# Substitutions in a minibinder against tRNA-specific adenosine deaminase

Our target was the tRNA-specific adenosine deaminase from Pseudomonadota.

Target sequence: MSSPADEHAMRIALDQAQNAWLVGEVPVGAVIMRAGQVIATGYNRPITEHDPTAHAEIVALRHAATLLGNYRLPECELYVTLEPCAMCAMALMHARFKRVVFGATDPKTGAAGSVVDLFGEPRLNHHTRLEGGVLAHECGQVLRDFFAERREQYRQRRAVPTPEPETVPGTEPVPDIPTGDVIEVDAILPPY

Starting binder sequence: STPAMFANLLQRLKNGDDWKVVREEYFAVAILAYAIGADRDPAVRSLRQQIKEILREARRRAKQ

Co-folded model of the target and the binder:
Amino acid sequence: MSSPADEHAMRIALDQAQNAWLVGEVPVGAVIMRAGQVIATGYNRPITEHDPTAHAEIVALRHAATLLGNYRLPECELYVTLEPCAMCAMALMHARFKRVVFGATDPKTGAAGSVVDLFGEPRLNHHTRLEGGVLAHECGQVLRDFFAERREQYRQRRAVPTPEPETVPGTEPVPDIPTGDVIEVDAILPPY
Amino acid sequence: STPAMFANLLQRLKNGDDWKVVREEYFAVAILAYAIGADRDPAVRSLRQQIKEILREARRRAKQ
Repeated sequence: MSSPADEHAMRIALDQAQNAWLVGEVPVGAVIMRAGQVIATGYNRPITEHDPTAHAEIVALRHAATLLGNYRLPECELYVTLEPCAMCAMALMHARFKRVVFGATDPKTGAAGSVVDLFGEPRLNHHTRLEGGVLAHECGQVLRDFFAERREQYRQRRAVPTPEPETVPGTEPVPDIPTGDVIEVDAILPPY
Repeated sequence: STPAMFANLLQRLKNGDDWKVVREEYFAVAILAYAIGADRDPAVRSLRQQIKEILREARRRAKQ
């Protein structure tokens, strides 16, 4: 059972996920806490910044490291709404976070137990603790809602009458779905 | 006060101000609300919900 402090921090991360949504990014958010205080926040922005590394965790990490004047953050805890991918998992371990906490699992790219477990590899992880499942349902729901909205918008565009001047036999419309580091809806809804 | 800051942002959206400018200011005020614990105030929560709904709709319309 997660503590009230962990749930509060994850709700801040969820607010960051909503900021990603408001700029057209897959809604993943992160917050870095030290001694109960917010040090830095980040939201997913690889499309917006043209930066394939601009995941919520990386954005937050860079902000905290700059603010504190150190790339090692051993007194800090990072909360993220979605299980870190391999890139983020390694970055977070290089930062020496005391603790990393995630919400929803990511069956497609998760590197904290789903696809691989980089935090559990003793040759890679010296002291970073890992916890998951904090507000997991809410964290998964924001992603499900985001992709449901995109599917509905795509369906509405297809309901507009289609002119026929360039019909090619066997050709079907291609969905207009962003593909960055986006997690497919089916991939983020495991049974728990 | 934090409720007044959000109320001002909401009014600017209703007045037709540039929603992208208001969105960025909303991000900054929301971080402040978390830092001082004001995010738990029901008035703040209600105002933020209204702002987010307007911003989401404005973004949706811009994509049409």

Every structure and outcome here came from a model's prediction, and none from an experiment.

## The binder's second helix and adjoining loop

We began with Arg23→Lys, in the binder's second helix, and predicted affinity decreased. Both side chains are positive, though lysine offers fewer ways to hydrogen-bond. Neither version could be placed reliably on the target, so we had no contacts to explain the drop. The starting sequence remained our working design.

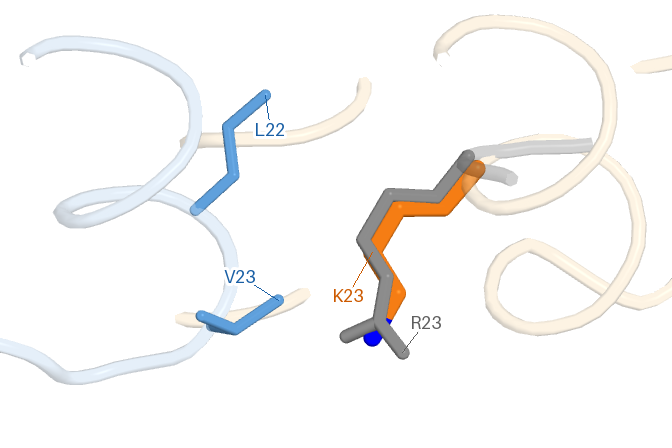
Arg23→Lys beside target Leu22 and Val23, with the old side chain in gray, the new one in orange and target residues in blue. Throughout, dashed lines are the polar contacts of just the one model drawn; some don't hold up in repeat predictions, and the text doesn't count them.

Next came Arg40→Trp, in the loop after that helix, which was predicted to be harmful. A flexible, charged side chain became a bulky aromatic one, but the binder's placement was uncertain with either, leaving the cause unknown. Arg40 stayed.

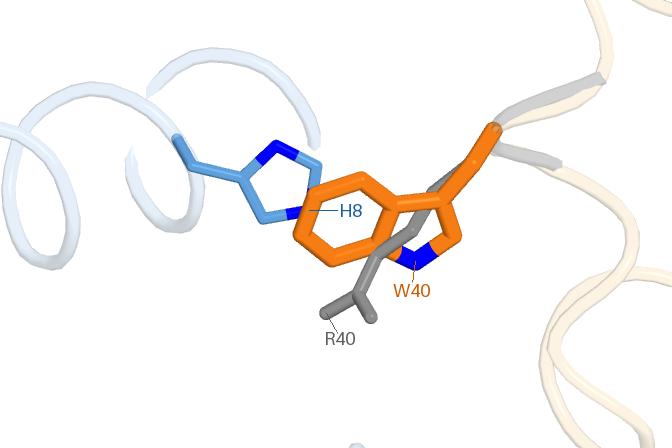
Arg40→Trp near target His8, with the old binder laid onto the new pose.

Back in the second helix, Ala30→Gln gave a far higher predicted affinity. With alanine the binder had no well-defined position; now it had one, and Gln30 hydrogen-bonded to target Asn19. Why might that be? A plausible reading was that the longer side chain reached a surface that alanine's methyl group could not, although this trial could not separate reach from hydrogen bonding. Gln30 entered the working design.

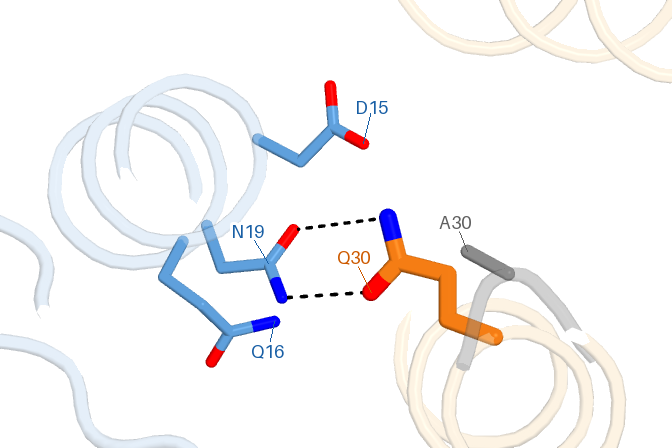
Ala30→Gln with target Asp15, Gln16 and Asn19.

## The third helix, facing target residues 11 to 22

With Lys52→Phe, in the binder's third helix, predicted affinity increased. Lysine had rested against target Gln18; the ring kept that contact and also reached Trp21 and Leu22, a nonpolar patch that probably suited an uncharged neighbor better.

The surroundings moved as well. Binder Tyr26 met target Leu22, and binder Gln30 and Gln49 formed hydrogen bonds to target Gln16 and Gln18, respectively. Meanwhile, binder Arg56 left Leu22, and binder Arg59 lost its hydrogen bond to the backbone of Trp21. So the gain may not have been purely local. Phe52 was carried forward.

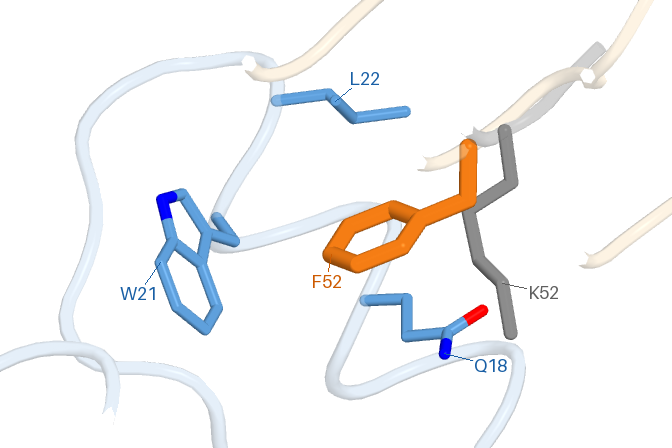
Lys52→Phe with target Gln18, Trp21 and Leu22.

Arg45→Ile, earlier in the same helix, was predicted to be harmless. Arginine had leaned on target Arg11, putting two positive charges close together, whereas isoleucine made no lasting contact. Elsewhere, binder Arg59 reached target Gly24, and binder Gln49 lost its hydrogen bond to Gln18. Relief from repulsion may have offset the lost contacts. The working design kept Arg45.

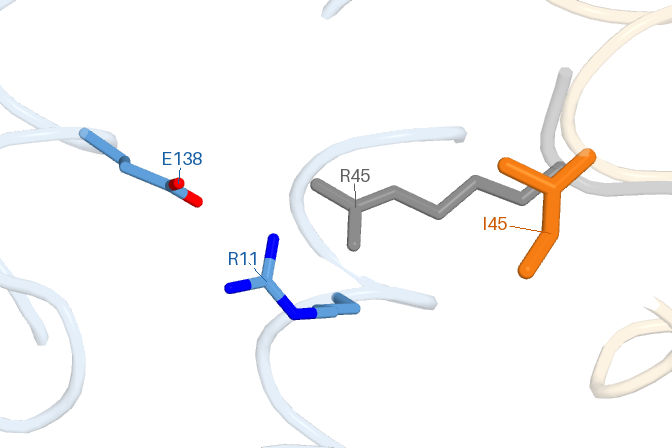
Arg45→Ile with target Arg11 and Glu138.

One turn along, the Arg48→Met variant was superior by the score. Arginine had both packed against target Asp15 and formed a salt bridge with it, and methionine kept only the packing. So how could giving up a salt bridge help? The neighbors offered a clue: binder Arg45 took over the pairing with Asp15, and binder Tyr34 settled against that same aspartate.

Perhaps one arginine served this acidic site better than two close together. The gain came even though binder Tyr26 left Leu22 and the hydrogen bonds from Gln30 to target Gln16 and from Gln49 to target Gln18 disappeared. Met48 joined Gln30 and Phe52 in the working design.

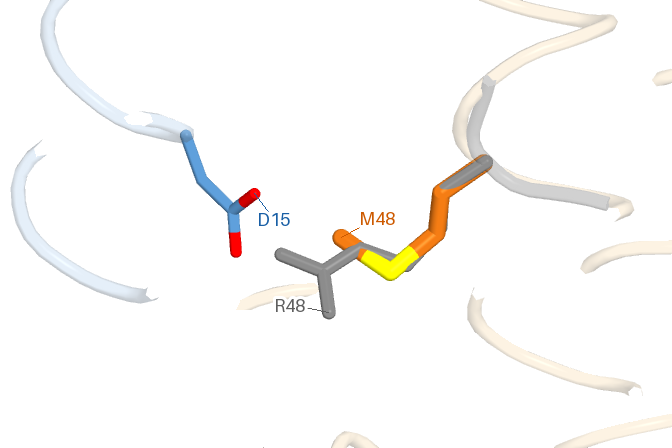
Arg48→Met beside target Asp15.

## The far end of the third helix

Near the binder's C terminus, Arg59→Ser left predicted affinity about the same. Arginine had lain against target Leu22, which the short serine only grazed. That contact apparently contributed little, and the substitution was not adopted.

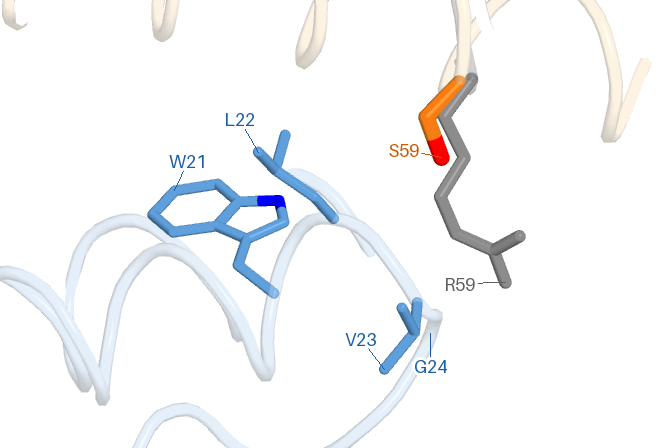
Arg59→Ser with target Trp21, Leu22, Val23 and Gly24.

A turn back, Arg56→Lys was also predicted to be harmless. Both residues rested on target Trp21, as one might expect of long, positive side chains beside an aromatic ring. We continued with Arg56.

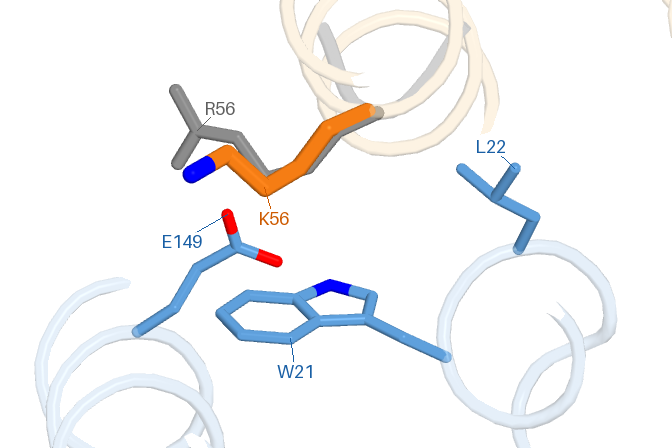
Arg56→Lys with target Trp21, Leu22 and Glu149.

## Along the second helix

Predicted affinity hardly moved with Ala35→Thr, late in the binder's second helix. Alanine had just brushed target Gln37, and threonine found no stable partner for its hydroxyl. The position seemed peripheral, and Ala35 remained.

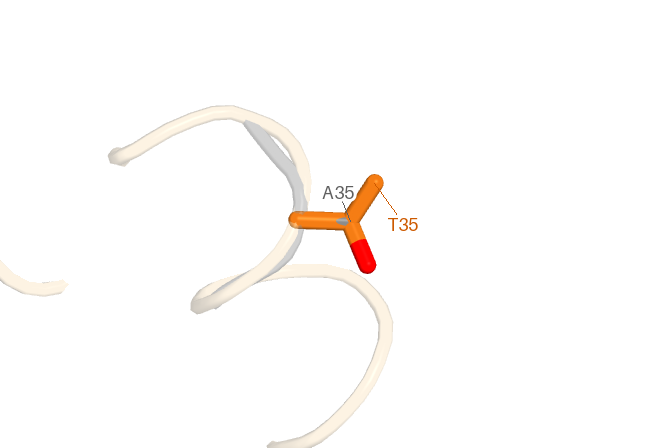
Ala35→Thr, with no target residue close enough to be drawn.

Then came Gln30→Met, which was level with the working design by the score. The hydrogen bond to target Asn19 vanished, and methionine instead lay against Asp15 and Asn19. That sharpened our reading of the earlier gain: the hydrogen bond was replaceable, and what glutamine and methionine shared was enough length to reach the target. Gln30 was retained.

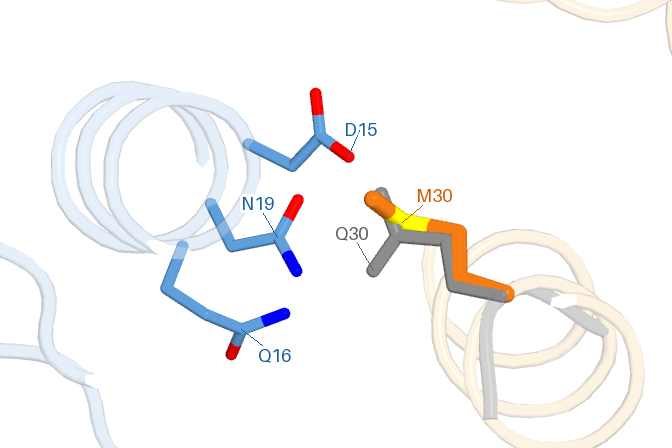
Gln30→Met with target Asp15, Gln16 and Asn19.

## Around target Trp21 and Leu22

In the binder's third helix, Phe52→Gln was predicted to be harmless. Phenylalanine had covered target Gln18, Trp21 and Leu22, while glutamine touched only Gln18. Other residues may have compensated: binder Arg56 hydrogen-bonded to Gln18 and contacted Leu22, and binder Ile31 closed in on target Thr41.

So the ring was dispensable, at least with Met48 present. The earlier gain at this position may have owed something to removing lysine's charge. Phe52 stayed in place.

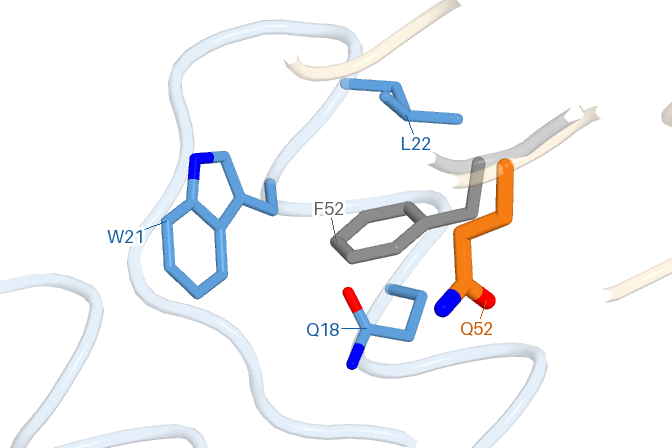
Phe52→Gln with target Gln18, Trp21 and Leu22.

Arg56→Asp reversed a charge on that helix, with essentially no change in predicted affinity. Packing against target Trp21 gave way to a hydrogen bond with it, something a carboxylate can accept from an indole. In the binder, Gln30 regained its bond to target Gln16, Ile31 met Thr41 and Arg59 met Trp21, while Arg60 came away from target Glu149. Either charge seemed acceptable here, and we kept arginine.

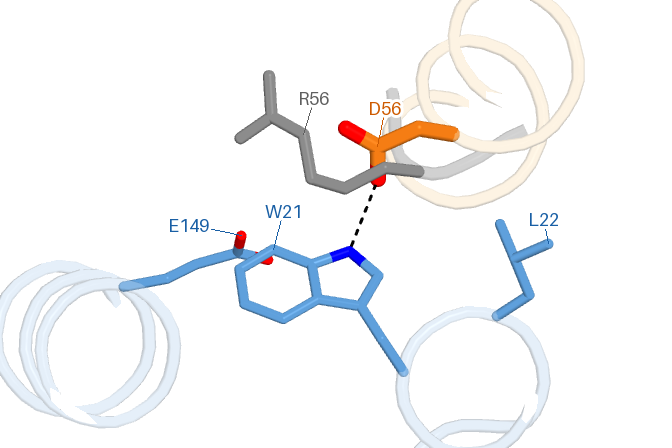
Arg56→Asp with target Trp21, Leu22 and Glu149.

The Arg59→Ile variant was neither superior nor inferior by the score. Isoleucine preserved arginine's contact with target Leu22 and added Val23, a reasonable match of nonpolar surfaces. Yet serine, arginine and isoleucine had now all fared alike, suggesting that little depended on this position. The working design was unchanged.

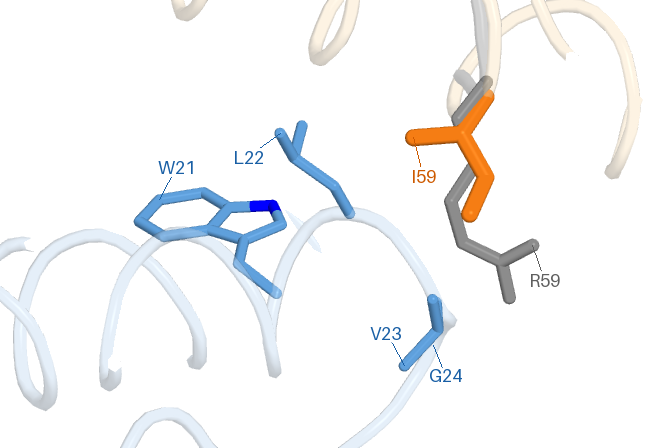
Arg59→Ile with target Trp21, Leu22, Val23 and Gly24.

## Target Thr41 and the helix bearing Glu149

In the binder's second helix, Ile31→Leu made no real difference to predicted affinity. Both isomers only skimmed Thr41, on a target strand, so moving the branch point presumably changed little at the interface. Ile31 remained.

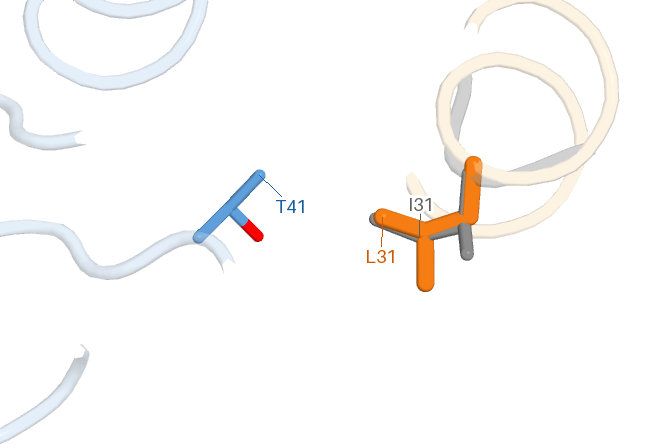
Ile31→Leu beside target Thr41.

At the end of the third helix, Arg60→Gln was predicted to be harmless. Arginine had lain against target Glu149 and Gln153, with a backbone hydrogen bond to Gln153. Glutamine gave up Gln153 but stayed against Glu149 and hydrogen-bonded to it. This looked like an even trade, and it was not carried forward.

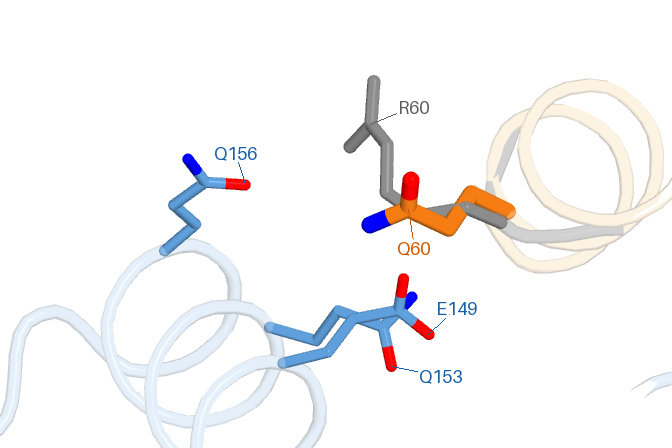
Arg60→Gln with target Glu149, Gln153 and Gln156.

## Around target Gln18 and Asn19

With Phe52→Trp, in the binder's third helix, predicted affinity held steady. The larger ring covered the same target residues, Gln18, Trp21 and Leu22, and added a hydrogen bond to the backbone of Gln18. There was evidently room for it, but no clear reward, so we kept Phe52.

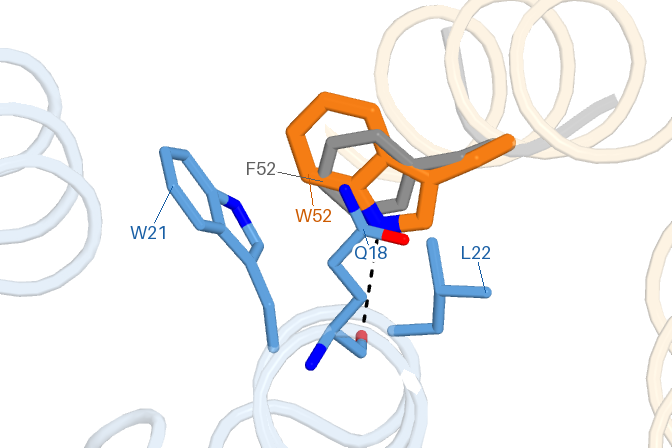
Phe52→Trp with target Gln18, Trp21 and Leu22.

Phe27→Tyr, in the second helix, roughly tied with the working design by the score. Phenylalanine had nestled among target Asn19, Leu22, Val23 and Tyr43. Tyrosine, with its extra hydroxyl, kept Asn19 and Tyr43 and hydrogen-bonded to the backbone of Asn19. That bond may have balanced the lost nonpolar contacts. Phe27 stayed.

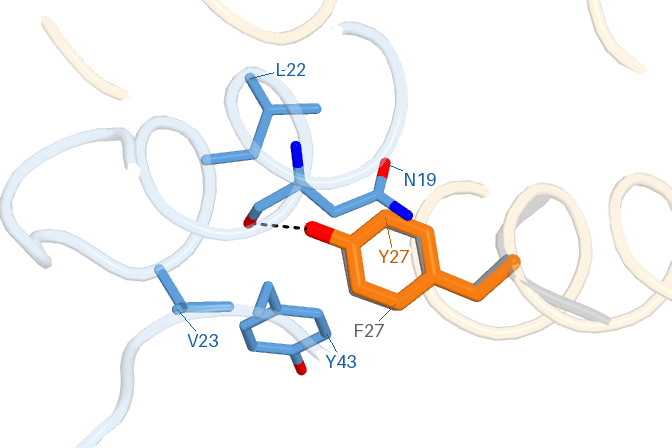
Phe27→Tyr with target Asn19, Leu22, Val23 and Tyr43.

Gln49→Asn, in the third helix, was predicted to be harmless. Glutamine had been only just within reach of target Gln18, and the shorter amide made no consistent contact. There was probably little to lose, and Gln49 was retained.

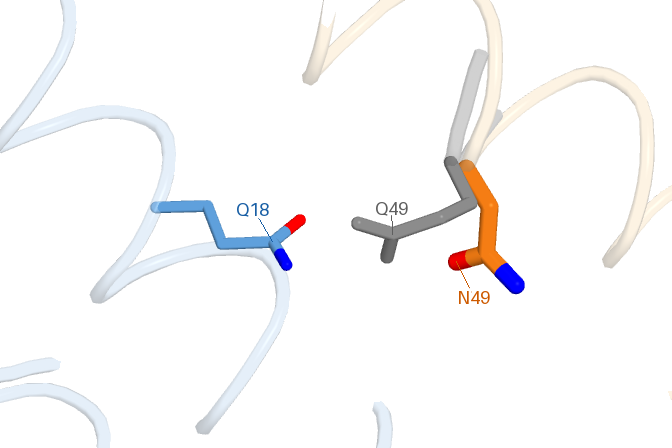
Gln49→Asn beside target Gln18.

## The interface as a whole

The best design overall carried Ala30→Gln, Lys52→Phe and Arg48→Met. Its predicted affinity was far higher than that of the start, and its interface was modelled with confidence.

Final binder sequence: STPAMFANLLQRLKNGDDWKVVREEYFAVQILAYAIGADRDPAVRSLMQQIFEILREARRRAKQ

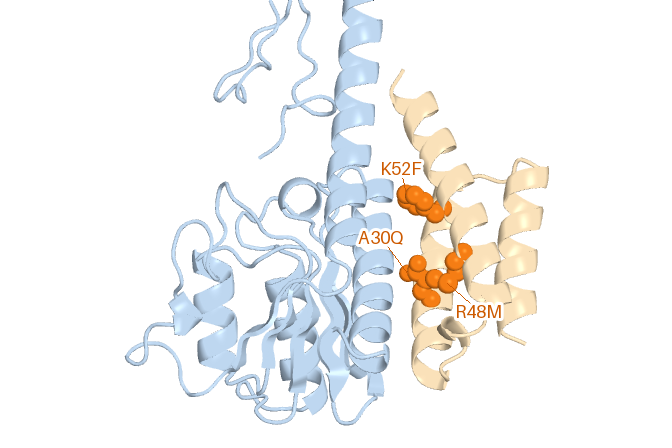
The final complex, with the target in pale blue, the binder in pale orange and side chains that differ from the start as orange spheres.

So what did this target want from a binder? The predictions favored two binder helices lying against the target helix that runs through His8 to Val23. The largest gain came at binder position 30, from a side chain long enough to reach target Asn19, whether glutamine or methionine. At position 52, facing target Gln18, uncharged residues were favored: phenylalanine surpassed lysine, and glutamine and tryptophan later matched it. Beside target Asp15, the preference was for methionine at position 48, with binder Arg45 supplying the salt bridge.

Around these, either phenylalanine or tyrosine suited binder position 27. Binder Tyr34 packed among target Ile12, Asp15, Val38 and Thr41 and hydrogen-bonded to Asp15 and Gln16, while binder Leu55 met Leu22 and binder Asp39 bonded to His8. Those three were never varied, so their importance was only inferred. Binder positions 31, 35, 49, 56, 59 and 60 tolerated everything tried, as did position 45 before it acquired its salt bridge.

And what was best avoided? The predictions disfavored alanine at 30, arginine at 48 and lysine at 52. They also disfavored lysine at 23 and tryptophan at 40, although those were tried only while the binder's placement was uncertain. In the final model, Arg23 contacted target Leu22 and Val23 and Arg40 contacted target His8, so keeping both arginines was the choice the predictions supported.